Fitting an antibody to a charged patch on an ANTAR domain

A surface rich in arginine, glutamate and glutamine is already comfortable in water. To cover it, an antibody has to replace the hydrogen bonds it strips away, accommodate charges of both signs and find some carbon to lean on. That is the problem posed by this helix-and-loop site on an ANTAR domain-containing protein from Rhodococcus pyridinivorans.

The target sequence: MTESHDPTPDAWALRDRDLIATAKGIVMLRENIDADRAVQRLLELSTQRRITVQELAAEIVASTYNETV

The starting antibody Fv, a pair of heavy and light variable domains: VH: QVQLVQSGAEVKKPGSSVKVSCKAFGGTLSNLDISWVRQAPGQGLEWMGRIILIRDKTNYAQKFQGRVTLIADKSTNTAYMELSSLRSEDTAVYYCAGLDVEDSDEVFDIWGQGTMVTVSS VL: DIQMTQSPSSLSASVGDRVTITCRASQGINIVVAWYQQKPEKAPKSLIYANNSLFSGVPSRFSGSGSGTDFTLTISSLQPEDFATYYCQQDDGTIATFGGGTKVEIK

Predicted complex (target, then binder):
């Protein structure tokens, strides 16, 4: 990684959306459930773990990335 | 199940501060997030802020930033909301509310009984 | 800040009616909504979290739906104990915002 910088506030929203979409796909595959149920599962888990959906998605993606690297 | 019991009603003068307590019974405060919500007479609900003890995070609504402080005392199992520089428009019922997810897959919502704070000269 | 516009502000209905209350967020992606019930001089009671998940002990006649910026609370068959004011709330994990409320009155 040759450079890193904070995106603008609008870009932060887009990055979070991409992370949530990726986490949805991961949950669909891991739990063998459809997209609607996976979204609901993410929302339930974020409440149960007391973190935002964005934070939960980042954690799911990070743990999956470590497994594939 | 967990219960939240709030301190009694208070009458305050403008410019003073109030500190409302919210004590947890039947569970440990540190396993809850505690939100504070107020309701002026005849008005709707207004969210003030939230303290999430397990995450060591506190968030405040913009309107109250700088005037409200949320505190938890784990040794007494009690959360507090302190509102400073009181004005007459701060007259309201103040509620604490918690989310309990530690006991199985079920999610329970817990509300305190409310604390009336009256600000008048 | 996200604003929550709740409609209608009040409605009249009979026992057994299907009641629908809507809430619209001013903006946002992946909005998360909760629904609350409040009777006069009582603390609110949480009904729904995470858009459509029921809190424990909430009757199944209550349901939530919606996505994007438009969300709905439905009471499939109104019961006498359901005459109350209902609030939606958006919670983005940092700041929460209540809608203005909908008073459901007996016709």
């Amino acid at each position: 990684m040759t450079e890193s910088h904070d995106p603008t506030p609008d870009a932060w929203a887009l990055r979070d959306r991409d992370l949530i979409a990726t986490a949805k796909g991961i949950v669909m595959l891991r739990e063998n459930i459809d997209a609607d149920r996976a979204v609901q599962r993410l929302l339930e888990l974020s409440t149960q773990r007391r973190i935002t959906v964005q934070e939960l998605a980042a954690e799911i993606v990070a743990s999956t990335y470590n497994e594939t690297v | 199940q967990v219960q939240l019991v709030q301190s009694g009603a208070e009458v305050k003068k403008p410019g003073s501060s109030v500190k409302v307590s919210c004590k947890a019974f039947g569970g440990t405060l540190s396993n809850l997030d505690i939100s504070w919500v107020r309701q002026a007479p005849g008005q709707g609900l207004e969210w003030m802020g939230r303290i999430i003890l397990i995450r060591d995070k506190t968030n405040y609504a913009q309107k109250f930033q700088g005037r409200v402080t949320l505190i938890a005392d784990k040794s007494t199992n009690t959360a507090y909301m302190e509102l400073s520089s009181l004005r007459s428009e701060d007259t309201a019922v103040y509620y604490c509310a918690g989310l309990d997810v530690e006991d199985s897959d079920e999610v329970f919502d817990i509300w305190g009984q409310g604390t009336m704070v009256t600000v008048s000269s | 800040d996200i604003q929550m516009t709740q409609s209608p502000s009040s409605l009249s209905a009979s026992v057994g009616d299907r009641v629908t209350i809507t809430c619209r967020a001013s903006q946002g992606i992946n909005i998360v909504v909760a629904w609350y019930q409040q009777k006069p001089e009582k603390a609110p009671k949480s009904l729904i979290y995470a858009n459509n998940s029921l809190f424990s002990g909430v009757p199944s006649r209550f349901s939530g739906s919606g996505s994007g910026t438009d969300f709905t609370l439905t009471i499939s068959s109104l019961q006498p104990e359901d005459f109350a004011t209902y609030y939606c709330q958006q919670d983005d994990g940092t700041i929460a915002t209540f809608g203005g409320g909908t008073k459901v009155e007996i016709k």

Every structure and binding change here is a model's prediction, and none is measured. Residues are numbered sequentially along each chain, without an antibody numbering scheme. Each step makes one or more substitutions in the baseline, the best design so far, and is judged against it.

Step 1 is heavy Leu32→Tyr + Arg55→Ser. Leu32, in CDR-H1, grazes target Arg50, while Arg55, in CDR-H2, hydrogen bonds to the backbone of target Arg49 and rests on target Ile51. The predicted effect is negative. The model cannot place this variant reliably, so there are no new contacts to read. Serine is probably too short to do arginine's job, though the tyrosine could also be responsible.

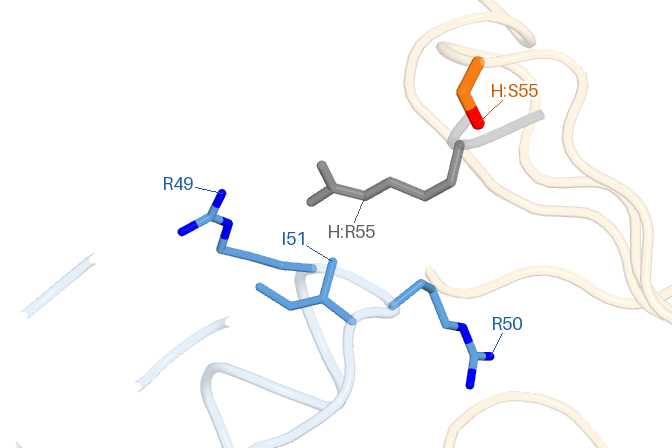
Heavy Arg55→Ser beside target Arg49, Arg50 and Ile51, with the old side chain gray, the new one orange and the target blue. Throughout, dashed lines are the polar contacts of just the one model drawn; the description keeps to bonds found in a majority of the models.

Step 2 tries light Ser53→Lys. This CDR-L2 serine hydrogen bonds to target Gln40 and Glu44 and sits against the glutamate. The substitution is predicted to be very harmful, and no dependable structure emerges. Lysine looks like a natural partner for glutamate, but its length may be a poor match where a short side chain already reaches.

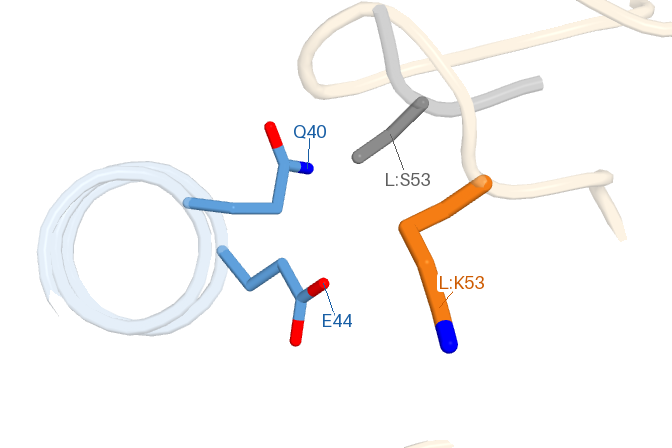
Light Ser53→Lys with target Gln40 and Glu44.

Step 3 combines heavy Leu99→Gln + light Ile29→Tyr. Leu99, in CDR-H3, makes a backbone hydrogen bond to target Arg50, and Ile29, in CDR-L1, leans on target Arg17. The pair is predicted to be harmful. The arrangement of the complex becomes uncertain, leaving no way to tell whether the polar glutamine or the larger ring is the trouble.

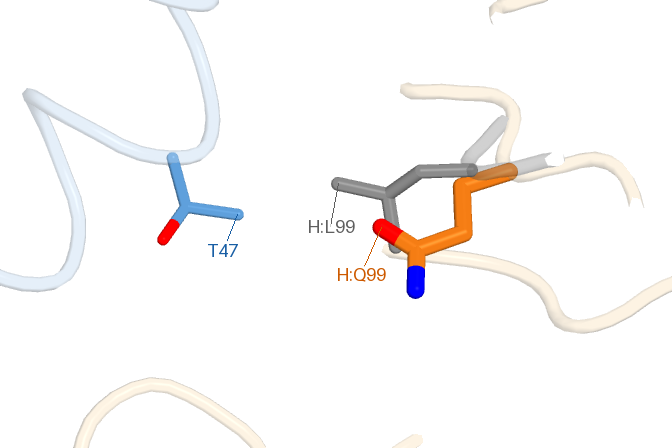
Heavy Leu99→Gln near target Thr47.

In step 4, heavy Arg55→Lys + Leu99→Arg alters the residue that holds target Arg49 and Ile51 and the one whose backbone meets target Arg50. Here too the predicted effect is negative, with no trustworthy placement. Lysine keeps the charge but lacks arginine's broad hydrogen-bonding head, and the new arginine may be unwelcome near the target's own. Either could explain the result.

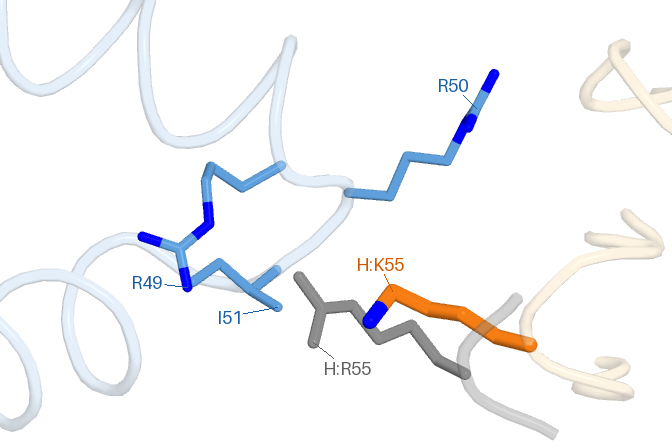
Heavy Arg55→Lys beside target Arg49, Arg50 and Ile51.

Step 5 is light Gly93→Val, at a CDR-L3 position that only brushes target Thr52. The predicted effect is positive, and Val93 enters the baseline. The valine lies against target Arg50 and Ile51. Glycine has no side chain to offer, so the gain plausibly comes from filling space beside the target loop, where both isoleucine and the stem of arginine provide nonpolar surface.

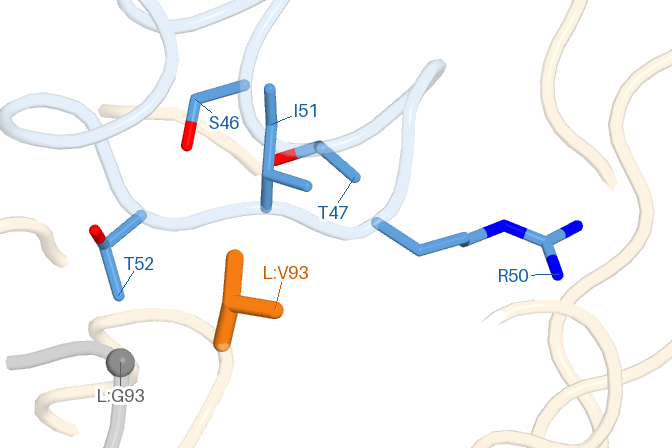
Light Gly93→Val with target Ser46, Thr47, Arg50, Ile51 and Thr52.

Step 6 makes light Ser53→Asn, replacing the hydroxyl that bonds to target Gln40 and Glu44 with an amide. This is predicted to be harmful. Asparagine still touches Glu44 but makes neither hydrogen bond. Light Val32 settles against target Leu43, while light Ala50 loses its contact with Glu44. In these surroundings, the amide seems unable to take over the serine's polar work.

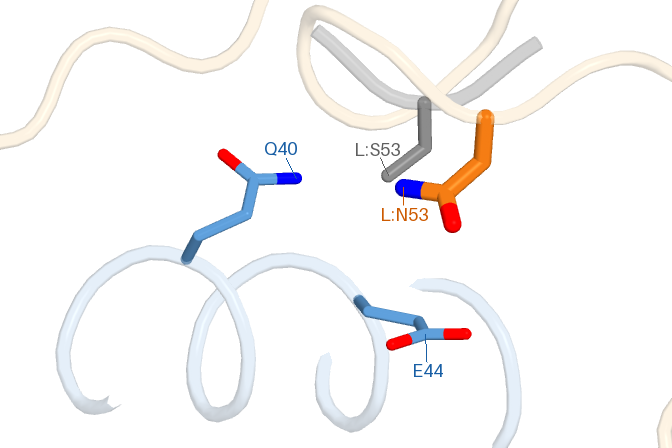
Light Ser53→Asn with target Gln40 and Glu44.

Step 7 brings heavy Lys57→Arg + heavy Asp100→Glu + light Ile29→Asp. In the current baseline, the old residues make only glancing contact with target Glu55, Arg50 and Arg17, respectively; the starting design's salt bridge from Lys57, in CDR-H2, has faded. The trio is predicted to be helpful, and all three carry forward.

Arg57 forms a salt bridge with target Glu55 and Asp29 forms one with target Arg17, while Glu100 just reaches target Gln48. Heavy Val101 shifts from Gln48 to target Arg49 and Arg50. Two matched charge pairs are a likely source of the gain, apparently outweighing the new closeness of heavy Arg50 to the like-charged target Arg50. This step cannot divide the credit among the substitutions.

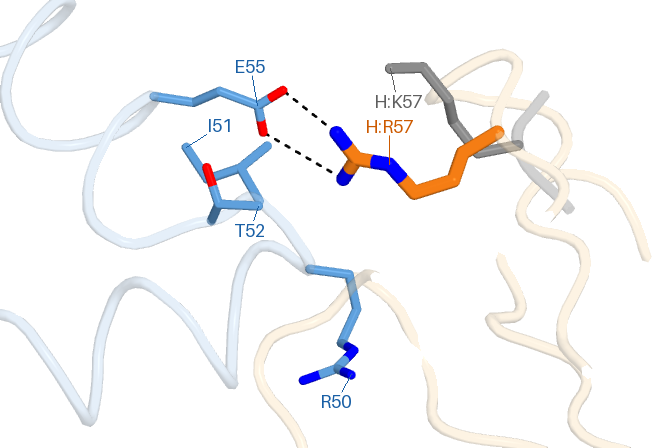
Heavy Lys57→Arg with target Arg50, Ile51, Thr52 and Glu55.

Step 8 pairs light Val32→Ala + Ser53→Asn. Val32, in CDR-L1, skims target Leu43, and Ser53 still bonds to target Gln40 and Glu44. Together they have a positive predicted effect, and both join the baseline. Ala32 stays at the edge of Leu43. Asn53 now hydrogen bonds to Glu44 and rests against it, and light Asn51 picks up a bond to Gln40.

The same asparagine is unfavorable in step 6, so context matters. A smaller residue at 32 may let the light chain settle where its amides can bond, although the step 7 substitutions also separate the two cases.

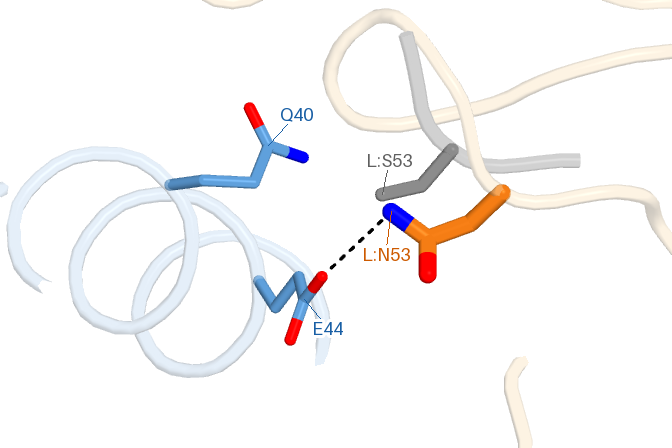
Light Ser53→Asn alongside target Gln40 and Glu44.

Step 9 is heavy Asp33→Asn + Ile52→Met. Asp33, in CDR-H1, lies against target Arg50 and forms a salt bridge with it, while Ile52, in CDR-H2, has only a faint contact with that arginine. The predicted effect is strongly negative, and the model finds no convincing way to seat the antibody. Asparagine keeps aspartate's shape but drops its charge, making the salt bridge the natural suspect, though methionine is not tested separately.

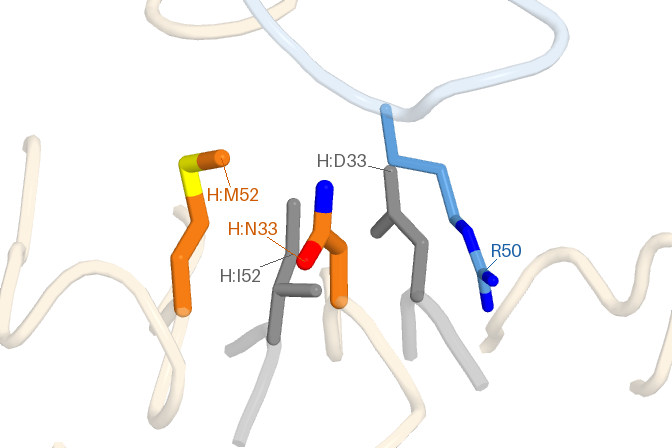
Heavy Asp33→Asn + Ile52→Met around target Arg50.

Step 10, heavy Phe108→Val, shrinks a CDR-H3 residue with no lasting target contact. It is predicted to be harmless but no help, so Phe108 stays. The valine does not engage the target either. Contacts elsewhere rearrange, notably around target Gln48 and Arg50, with gains and losses that appear to cancel.

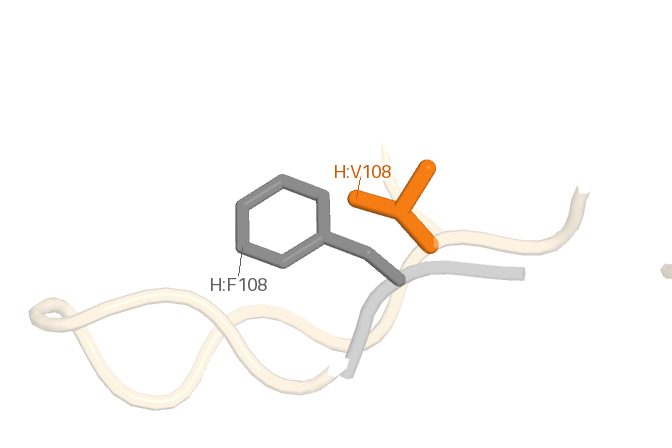
Heavy Phe108→Val, with no target residue close enough to draw.

Step 11 makes heavy Arg57→Ala at the salt bridge with target Glu55. On its own, this substitution is predicted to be harmful. Alanine has no steady hold on the target, and CDR-H3 trades several contacts, losing the backbone bond between heavy Glu102 and target Gln48. The result suggests that a long, positive side chain reaching Glu55 makes a real contribution in the model.

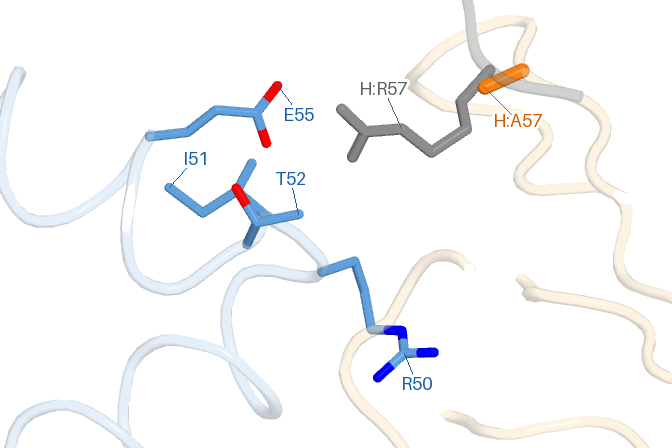
Heavy Arg57→Ala with target Arg50, Ile51, Thr52 and Glu55.

Step 12 introduces heavy Ile52→His + light Thr94→His. The old residues sit at the fringes of target Arg50 and Thr52, respectively. The predicted effect of the pair is negative. His94 gains a firmer contact with Thr52 and His52 remains marginal, but target Arg50 loses both its salt bridge to heavy Asp33 and its contact with heavy Leu99. One or both rings may disturb the fit around that arginine, at a cost the added contact does not repay.

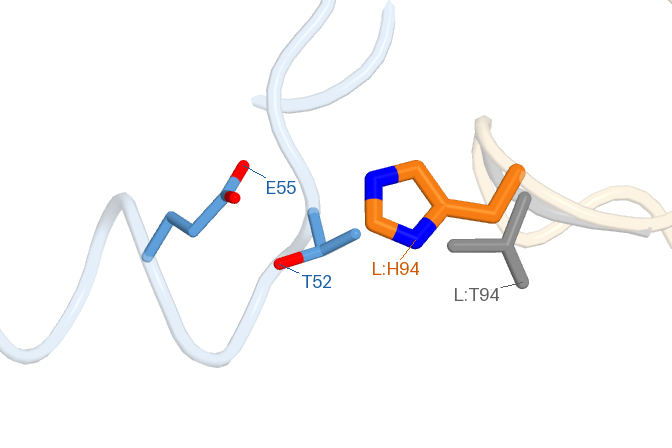
Light Thr94→His with target Thr52 and Glu55.

Step 13 tries heavy Leu99→Met, where leucine now rests against target Arg50. The predicted effect is neutral, and the baseline keeps leucine. Methionine makes the same contact, suggesting that either medium-sized nonpolar chain will serve. That agrees with the setbacks involving glutamine and arginine here, though each of those comes with a second substitution.

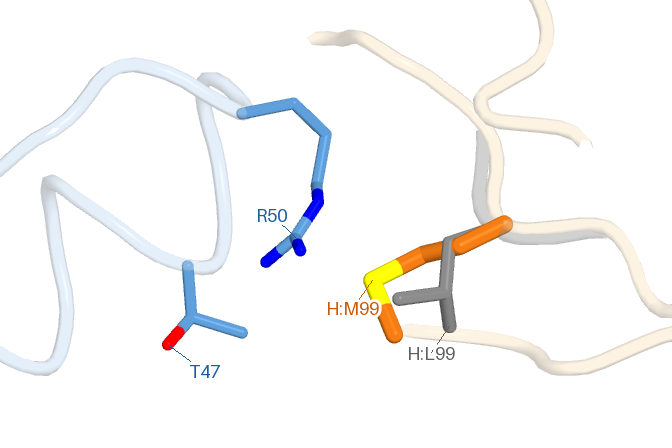
Heavy Leu99→Met with target Thr47 and Arg50.

Step 14 is light Ala32→Val + Val93→Gly, restoring two starting residues. Ala32 hardly meets target Leu43, whereas Val93 lies across target Arg50, Ile51 and Thr52. The combination is predicted to be very harmful. Val32 presses on Leu43, Gly93 keeps only a trace of contact with Thr52, and heavy Leu99 and Val101 come away from target Arg50. Losing Val93 probably matters, given step 5, and added bulk at 32 may compound the loss.

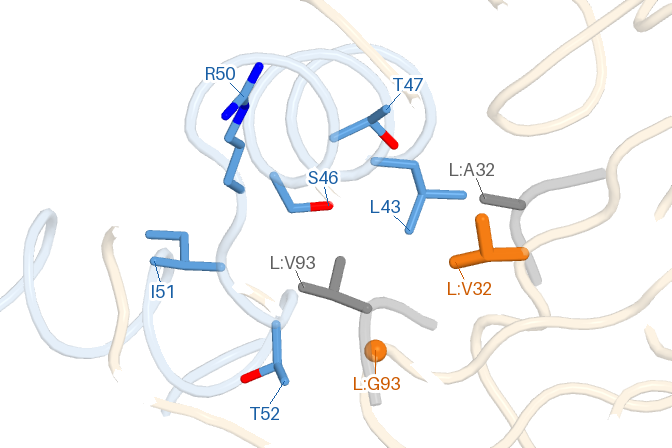
Light Val93→Gly + Ala32→Val with target Leu43, Ser46, Thr47, Arg50, Ile51 and Thr52.

Step 15, heavy Asp105→Asn, removes the charge from a CDR-H3 residue that makes a backbone hydrogen bond to target Gln48. The substitution is predicted to be harmless, without a gain, and is not kept. Asparagine preserves the bond and also leans on Gln48, while other contacts shuffle. Since the bond involves backbone, it plausibly has little need of the charge.

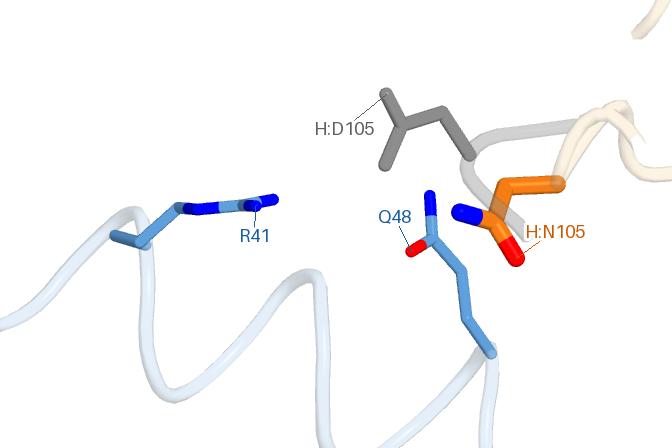
Heavy Asp105→Asn with target Arg41 and Gln48.

Step 16 combines heavy Asp103→His + heavy Ser104→Arg + light Ala32→Tyr. The two CDR-H3 residues brush target Arg49 and Gln48, respectively, and the alanine brushes target Leu43. The set has a negative predicted effect. His103 drifts out of contact, Arg104 makes a backbone bond to Gln48, and Tyr32 reaches target Thr47. Heavy Arg55 also ends up near the like-charged target Arg49. A more positive loop near the target's arginines could be the cause, as could the bulky tyrosine.

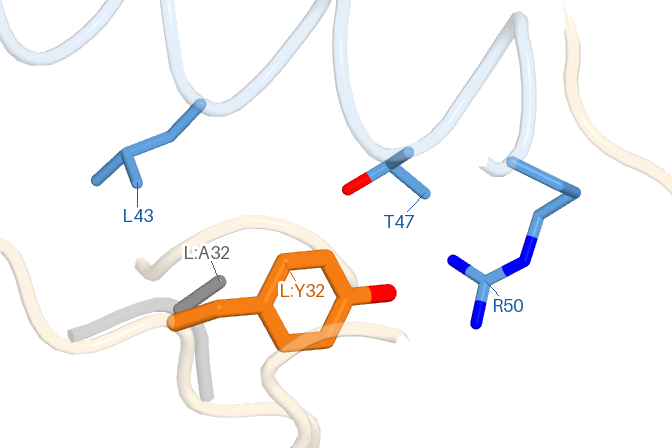
Light Ala32→Tyr with target Leu43, Thr47 and Arg50.

Step 17 makes light Ala32→Trp alone, at that same slight contact with target Leu43. The predicted effect is sharply negative. Tryptophan does lie against Leu43, but CDR-H3 rearranges: heavy Val101 leaves target Arg50, and heavy Glu102 and Val107 lose their hold on target Gln48, despite new contacts from other residues. The ring may act as a wedge, which fits the setbacks in the steps that put valine or tyrosine here.

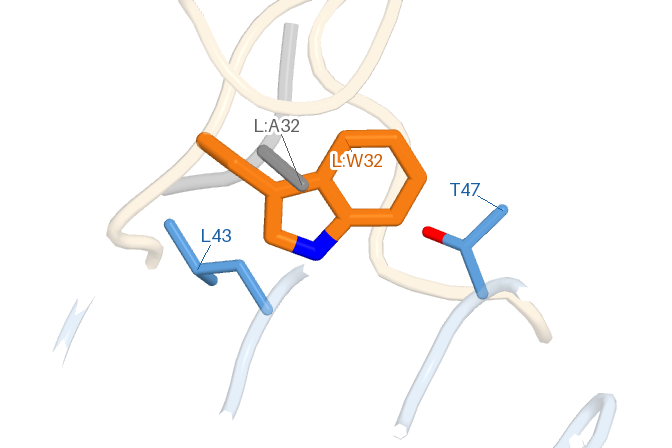
Light Ala32→Trp with target Leu43 and Thr47.

The best design overall is the baseline from step 8, carrying heavy Lys57→Arg + Asp100→Glu and light Ile29→Asp + Val32→Ala + Ser53→Asn + Gly93→Val. Its predicted binding is far better than the starting antibody's, with moderate confidence in the modelled interface. The Asp29 salt bridge seen in step 7 is not among its steady contacts.

Its sequence: VH: QVQLVQSGAEVKKPGSSVKVSCKAFGGTLSNLDISWVRQAPGQGLEWMGRIILIRDRTNYAQKFQGRVTLIADKSTNTAYMELSSLRSEDTAVYYCAGLEVEDSDEVFDIWGQGTMVTVSS VL: DIQMTQSPSSLSASVGDRVTITCRASQGDNIAVAWYQQKPEKAPKSLIYANNNLFSGVPSRFSGSGSGTDFTLTISSLQPEDFATYYCQQDDVTIATFGGGTKVEIK

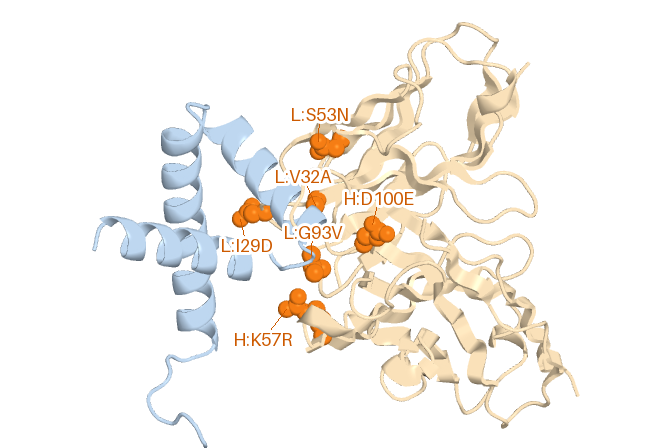
The whole final complex, with the target pale blue, the antibody pale orange and the side chains that differ from the start as orange spheres.

The predictions favor a binder built around target Arg50, with acidic partners at heavy Asp33 and light Asp91 and nonpolar support from heavy Leu99 (or methionine), heavy Val101 and light Val93, which also covers target Ile51 and Thr52. They favor arginine at heavy 57 for target Glu55, and keeping heavy Arg55 against the target Arg49 backbone and Ile51. CDR-H3 holds target Gln48 largely through backbone hydrogen bonds, with some freedom at heavy 105. Along the helix, compact, neutral polar residues at light 51 to 53 suit target Gln40 and Glu44, with asparagine at 53 favored only in the later setting that includes a small alanine at light 32. The predictions argue against bulk at light 32, lysine at light 53, stripping the side chain from heavy 57 or light 93, and gaining a peripheral contact at the expense of the fit around target Arg50.